# Nanobody mutations against an archaeal DUF309 domain-containing protein

Target, a DUF309 domain-containing protein from Archaea: MAPLGMSDDELWRAALRHHNACDYHEAHELFEDLWLELGNRADKDIVQALAQADALAVHLETGNLRAAQRLMRQLPQLAAALPDAWRGAELRPLREWVGTVGATIPPQGDVPPAERRPPPSIGERSG

Starting nanobody, numbered sequentially like the target: QVQLVESGGGLVQAGDSLRLACAASGIISQIKYLGWFRQAPGKEREYIARIRLKRGIAYYADSVKGRYTISRDNAKNTAYLQMNSLKPEDTANYYCAAAPFLPFDGDDDDYDYWGQGTQVTVSS

Folding the sequences together gives this model.
Amino acid sequence: MAPLGMSDDELWRAALRHHNACDYHEAHELFEDLWLELGNRADKDIVQALAQADALAVHLETGNLRAAQRLMRQLPQLAAALPDAWRGAELRPLREWVGTVGATIPPQGDVPPAERRPPPSIGERSG
Amino acid sequence: QVQLVESGGGLVQAGDSLRLACAASGIISQIKYLGWFRQAPGKEREYIARIRLKRGIAYYADSVKGRYTISRDNAKNTAYLQMNSLKPEDTANYYCAAAPFLPFDGDDDDYDYWGQGTQVTVSS
Repeated sequence: MAPLGMSDDELWRAALRHHNACDYHEAHELFEDLWLELGNRADKDIVQALAQADALAVHLETGNLRAAQRLMRQLPQLAAALPDAWRGAELRPLREWVGTVGATIPPQGDVPPAERRPPPSIGERSG
Repeated sequence: QVQLVESGGGLVQAGDSLRLACAASGIISQIKYLGWFRQAPGKEREYIARIRLKRGIAYYADSVKGRYTISRDNAKNTAYLQMNSLKPEDTANYYCAAAPFLPFDGDDDDYDYWGQGTQVTVSS
């Protein structure tokens, strides 16, 4: 049953809208809601990658390097497995962003990552 | 900051039931999940269960599925762990933990706040 009376598709669209508005905290919460509603492991892995990418964006903005480092235990593998498109959205730019920014996050220590740009928008895929 | 206080531990016999509580206080808006872990002597800390506070959706480790139930009372900012059909191998120190984001695989590193623990001892 969808939270707040929202269907899976409504949650997906709302999460994308917030992500594209750079509201990464709210987008993260909506992707978490969607993750909880999905029953398929492959779909859950895709949404987990999206939720964790937005969490990474929040941690980089707030300077919470330890939390960002925790995400790097799973996020690179999840992002690398992202399909090029899913539910009508193009995911390649996000996959590339995780790979690029993630590579600059040291596994431990307090050295800030060299790359700190925010994640790209998640655009609609034609067809 | 968030403070977590566990209660309800004790000595019981195999087959008994026991209910643990985890009361959260402080800046509650910073947490979305409460979870339970346990640590038996000489063993690594083990994830048991978690609940999403907003919706009350619960997740369980395979080791306790069917015997334990996690629930919450948002008016009291409290999560409960009902433990049924207790076995001697359930003997452990039980910890409540809180996370601001979904702890997707129950990793204790995803939890920012921890209680001091409550001891459960199950005699045969």

All structures were computed, and the binding outcomes rest on those predictions rather than on measurements.

## Round 1

The binder's Lys32, salt-bridged to target Glu29, was mutated to Ser. In CDR3, Phe101 to Leu replaced a ring lying against target His25, His28, Ala55 and His59, and Leu102 to Trp enlarged a residue touching Glu32 and Trp35.

The predicted effect was strongly positive, and this became the parent sequence. Ser32 hydrogen-bonded to target His25 and Glu29, Leu101 added Val58, and Trp102 spread across His28, Glu32, Trp35 and Ala51. The broad indole may have covered these helices better, though no mutation was isolated.

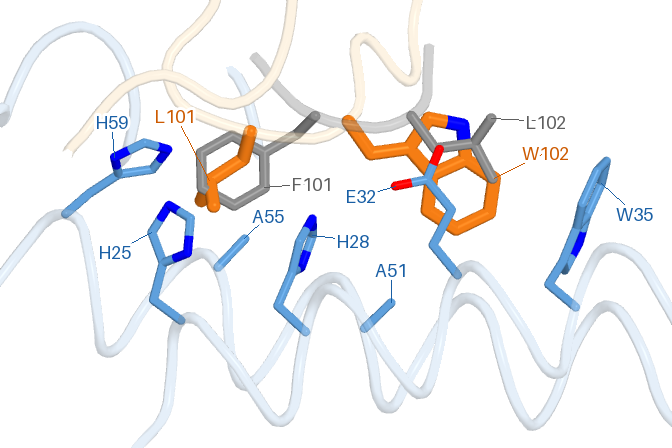
Phe101 to Leu and Leu102 to Trp near target His28, Trp35 and His59, with old side chains gray, new ones orange and target residues blue. Only one of the repeated predictions is pictured each time, with dashes for its possible hydrogen bonds; the text counts only contacts that most of the models share.

## Round 2

Arg55 to Lys altered a CDR2 residue that touched target Pro3 and Leu4 and paired with Asp33. Leu101 to Gly and Trp102 to Asp replaced the binder's neighbors of target His28.

With no reliable pose, the predicted effect was strongly negative, and the parent stayed. Stripping away nonpolar surface and placing a carboxylate near target Glu32 were plausible causes.

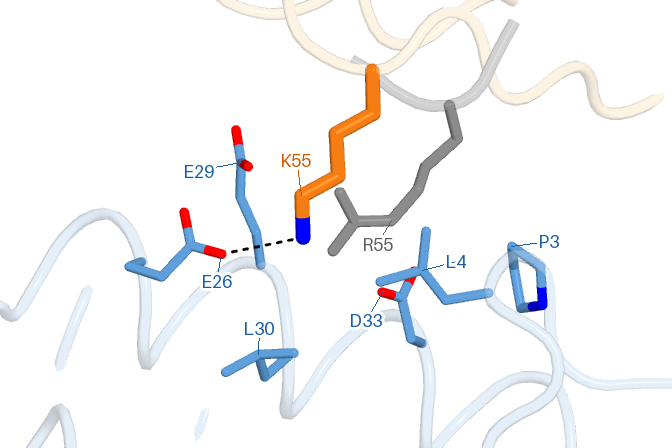
Arg55 to Lys beside target Pro3, Leu4 and Asp33.

## Round 3

The binder's Lys54, paired with target Glu26, became Arg, while Leu101 to Val shortened the side chain beside target Val58 and His59.

The pair had a large negative predicted effect and was dropped. Arg54 kept the salt bridge and Val101 stayed at the same patch, but the binder's Phe104 left target His28 and Gln52. These modest shifts did not explain so large a decline.

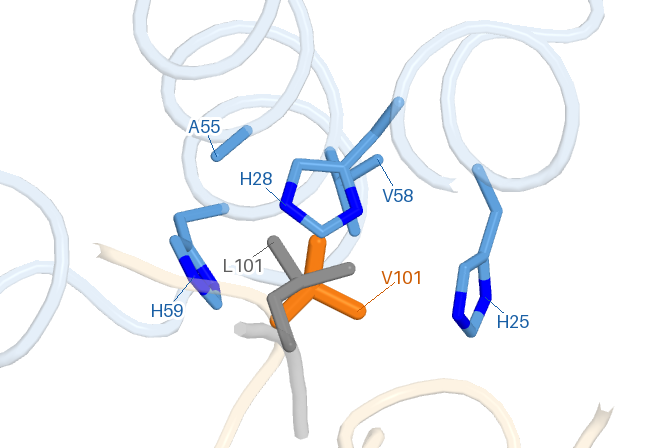
Leu101 to Val among target His25, His28, Ala55, Val58 and His59.

## Round 4

Tyr33 to Lys changed a CDR1 residue hydrogen-bonded to target Glu32. Asp110 to Ser changed one that only grazed target Arg70.

The predicted effect was about neutral, so the parent was retained. Lys33 formed a salt bridge with Glu32 and the pose shifted, bringing CDR1 to target Thr62 while the binder's Leu101 lost His59. Gains and losses may have canceled.

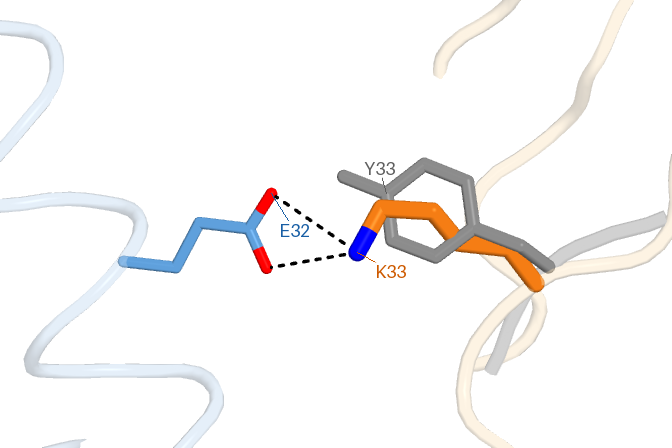
Tyr33 to Lys opposite target Glu32.

## Round 5

The binder's Trp102, spanning target His28, Glu32, Trp35 and Ala51, became Tyr. Asp110 to Pro altered the marginal contact with target Arg70.

The parent was kept, as the predicted effect was sharply negative and the pose uncertain. Tyrosine may have been too small to replace the indole, or proline may have distorted CDR3.

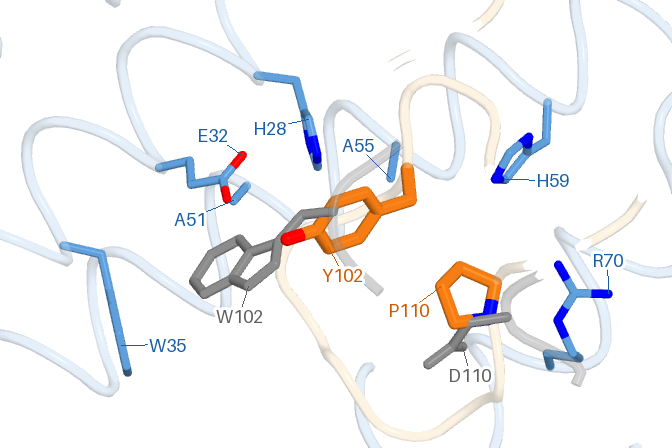
Trp102 to Tyr and Asp110 to Pro, overlaid on the parent's pose, with target Glu32, Trp35 and Arg70.

## Round 6

Pro100 to Phe replaced a CDR3 residue resting on target His59, its backbone bonded to His25. Trp102 to Glu put an acid in the position beside target Glu32 and Trp35.

A strongly negative predicted effect left the parent in place. Phe100 reached target His28 and Val58, but Glu102 held no consistent contact. Repulsion from Glu32 and loss of the indole probably outweighed the added packing.

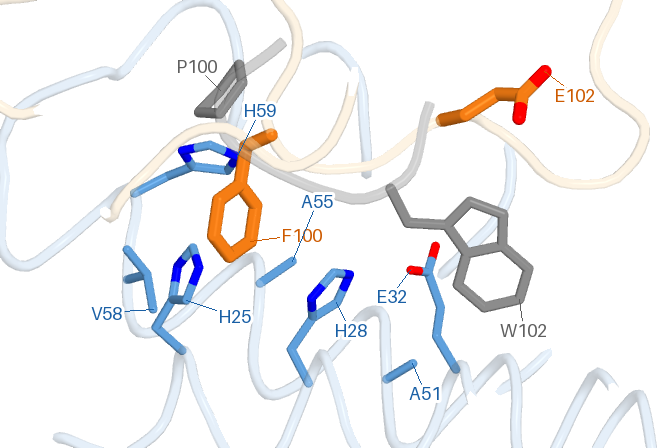
Pro100 to Phe and Trp102 to Glu near target His28, Glu32, Val58 and His59.

## Round 7

Ser32 to Lys restored the starting residue opposite target His25 and Glu29. Leu101 to Tyr and Trp102 to Phe changed the binder's contacts with target Val58 and Trp35, respectively.

The predicted effect was heavily negative, and the parent stood. No dependable pose emerged. A bulkier ring at 101 and a smaller one at 102 may have spoiled the fit.

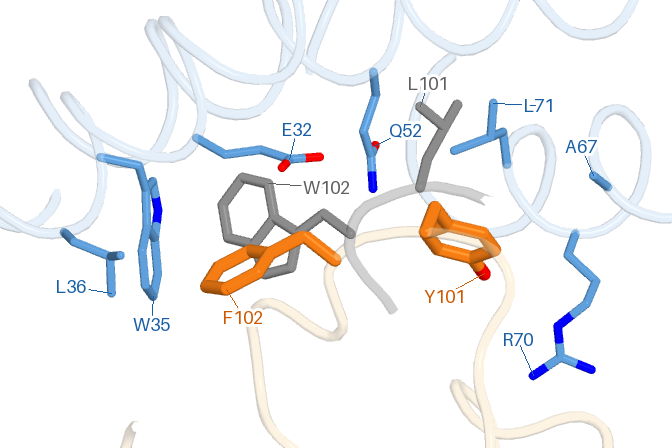
Leu101 to Tyr and Trp102 to Phe with target Glu32, Trp35, Gln52 and Leu71.

## Round 8

Arg52 to Ala removed CDR2 salt bridges to target Glu29, Glu32 and Asp33. Arg55 to Leu removed the other arginine paired with Asp33.

This variant was set aside after a large negative predicted effect. The pose shifted, Ala52 touched only target Glu29, and Leu55 settled against Glu26, Glu29 and Leu30. Nonpolar contact apparently could not replace charge pairing on this acidic helix.

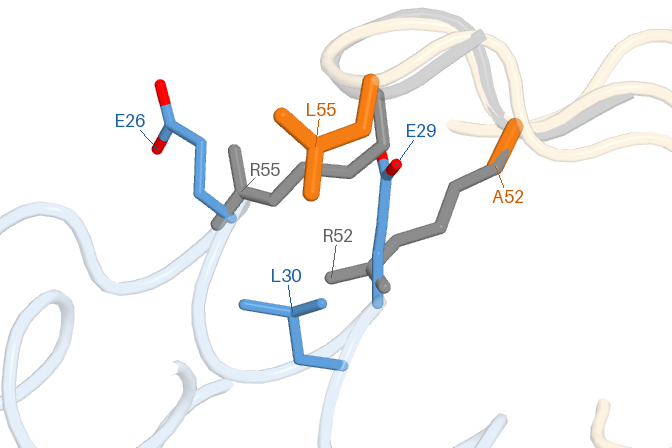
Arg52 to Ala and Arg55 to Leu near target Glu26, Glu29 and Leu30, with the parent overlaid on the new pose.

## Round 9

The mutations were Ile57 to Val beside target Pro3, Tyr59 to Met at the fringe of target Leu36, and Pro100 to Ala beside target His25 and His59.

Their predicted effect was strongly negative, leaving the parent unchanged. Val57 kept Pro3 and Met59 leaned on Leu36, but Ala100 merely brushed His25, and the binder's Phe104 lost target Leu71. Proline's rigid ring may have helped position CDR3.

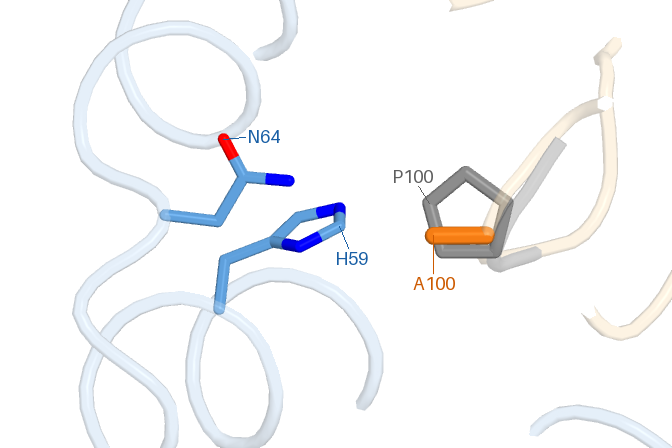
Pro100 to Ala near target His59 and Asn64.

## Round 10

Gln30 to Arg changed a CDR1 residue in faint contact with target His25. Leu101 to Val again trimmed the side chain facing target Ala55, Val58 and His59.

Here the predicted effect was positive, and the variant became the parent sequence. Arg30 formed a salt bridge with target Glu61, while Val101 kept its patch apart from His25. Since Val101 also appeared in round 3, the outcome seemed to depend on its companion, suggesting that the new salt bridge helped and Arg54 had hurt.

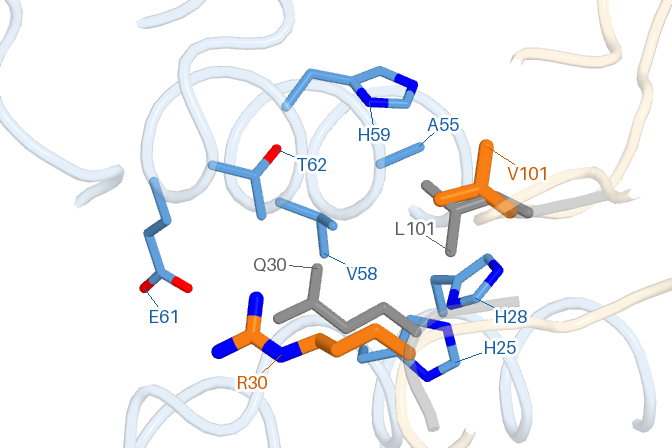
Gln30 to Arg and Leu101 to Val with target His25, Val58, His59 and Glu61.

## Round 11

In CDR3, Pro100 to Tyr was made beside target His59, Asp107 to Tyr near Arg73, and Asp112 to Leu at a hydrogen bond to Asn64.

Together they had a strongly negative predicted effect and were not kept. Tyr100 met target Thr62, Tyr107 lay along Arg70 and Arg73, and Leu112 touched Asn64 without the bond. The binder's Phe104 lost target Ala51, Gln52 and Ala55, suggesting that the bulkier residues displaced the loop.

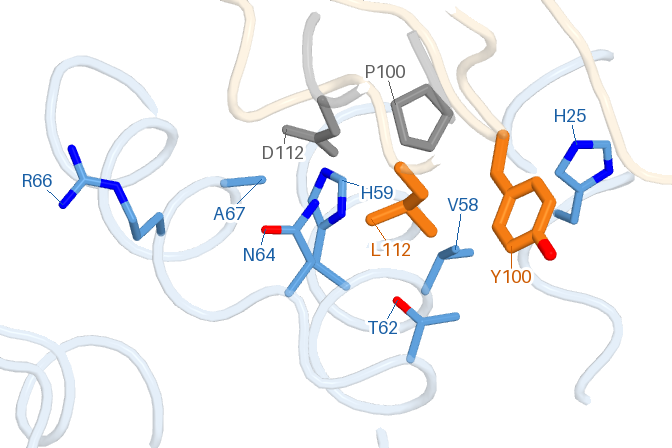
Pro100 to Tyr and Asp112 to Leu near target His59, Thr62 and Asn64.

## Round 12

The binder's Phe104, nestled against target Ala51, Gln52, Ala55 and Leu71, became Asn. Asp109 to Ser removed a charge paired with target Arg73, and Ile57 to Pro altered a light contact with Pro3 and Leu36.

The parent was retained after a steeply negative predicted effect. Asn104 only skimmed target Gln74, Ser109 hydrogen-bonded to Arg70, and Pro57 touched Leu36. The binder's Asp105 also lost Arg73 and Gln74. Vacating the largely nonpolar patch and losing salt bridges probably both mattered.

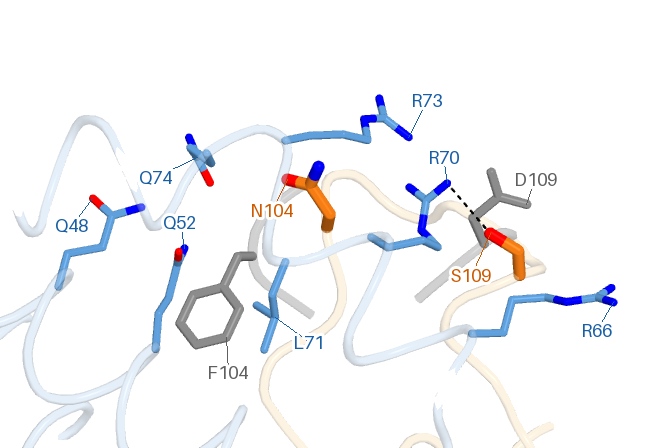
Phe104 to Asn and Asp109 to Ser near target Gln52, Arg70, Leu71 and Arg73.

## Round 13

Arg30 to Asp reversed the charge facing target Glu61. Arg52 to Asn neutralized the partner of target Glu29, Glu32 and Asp33, and Asp105 to Gly removed that of Arg73 and Gln74.

The predicted effect was severely negative, with no trustworthy pose, and the parent remained. Disrupting charge pairing in every CDR at once was the likely cause.

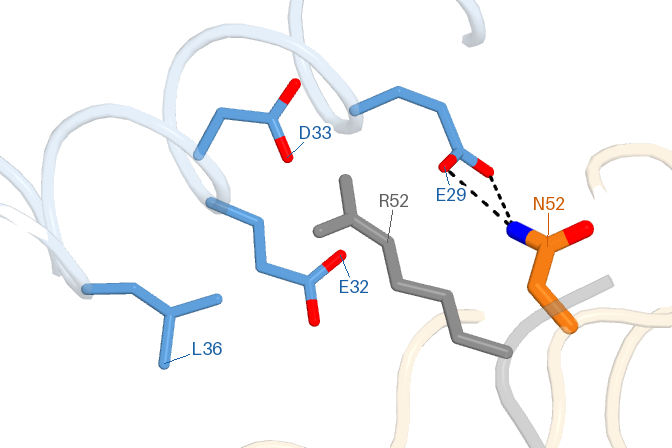
Arg52 to Asn facing target Glu29, Glu32 and Asp33.

## Round 14

The binder's Ser29, scarcely reaching target His25, became Gly, and Arg52 to Ser shortened the residue at the target's acidic cluster.

Strongly negative in predicted effect, the pair was discarded. Neither new residue held a stable contact, and the binder's Phe104 moved from target Ala51, Gln52 and Ala55 to Trp35. Because Ser29 had touched so little, losing Arg52 was the likelier cause, consistent with rounds 8 and 13.

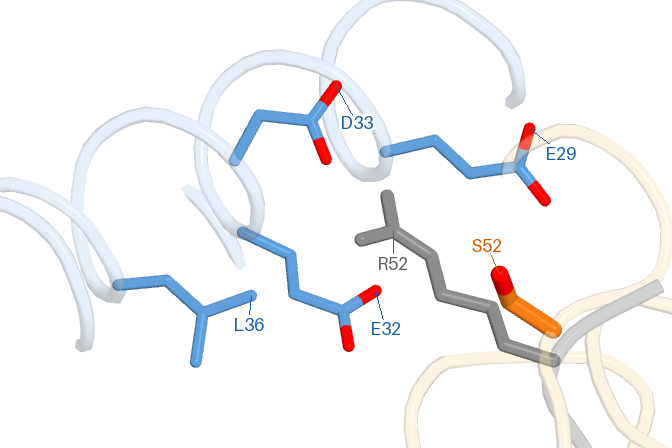
Arg52 to Ser with target Glu29, Glu32, Asp33 and Leu36.

## Round 15

Ile57 to Arg and Tyr59 to Phe changed binder residues loosely touching target Leu36, and Asp110 to Tyr changed one near target Arg70.

The predicted effect was negative, and the parent held. Arg57 gained a salt bridge to target Glu37 and Phe59 rested on Leu36, while Tyr110 stayed peripheral. The binder's Asp105 lost target Arg73 and Gln74, which may have outweighed those gains.

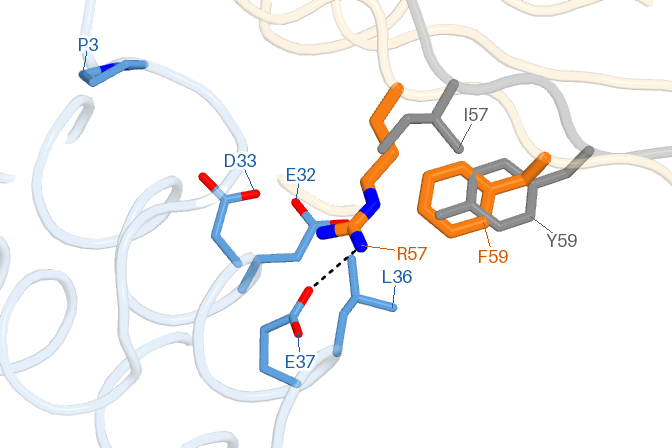
Ile57 to Arg and Tyr59 to Phe near target Leu36 and Glu37.

## Final design and what the predictions favor

The best design came from round 10, carrying Gln30 to Arg, Lys32 to Ser, Phe101 to Val and Leu102 to Trp. It ranked far above the start, with a confidently predicted interface.

Final sequence: QVQLVESGGGLVQAGDSLRLACAASGIISRISYLGWFRQAPGKEREYIARIRLKRGIAYYADSVKGRYTISRDNAKNTAYLQMNSLKPEDTANYYCAAAPVWPFDGDDDDYDYWGQGTQVTVSS

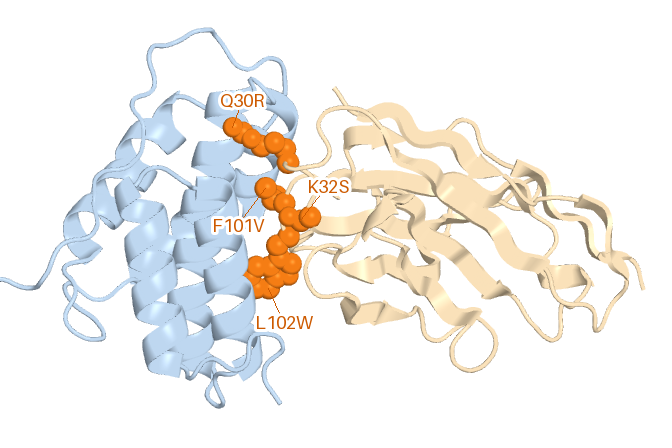
The final complex, with the target pale blue, the binder pale orange and side chains differing from the start as orange spheres.

The predictions favor a nonpolar CDR3 center: rigid Pro100 at target His59, aliphatic Val or Leu at 101 against Ala55 and Val58, broad Trp102 at Glu32 and Trp35, and aromatic Phe104 at Ala51 and Leu71.

Around it, they favor complementary charges. The binder's Arg52, Lys54 and Arg55 face the acidic helix from target Glu26 to Asp33, Arg30 reaches Glu61, and Asp105 and Asp109 pair with Arg73. Polar Ser32, Tyr33 and Asp112 supply hydrogen bonds.

Although mutations were always tried in combination, the predictions argue against replacing Arg52, Pro100 or Trp102, putting an acid at 102, making 104 polar, or adding peripheral contacts at the expense of these central ones.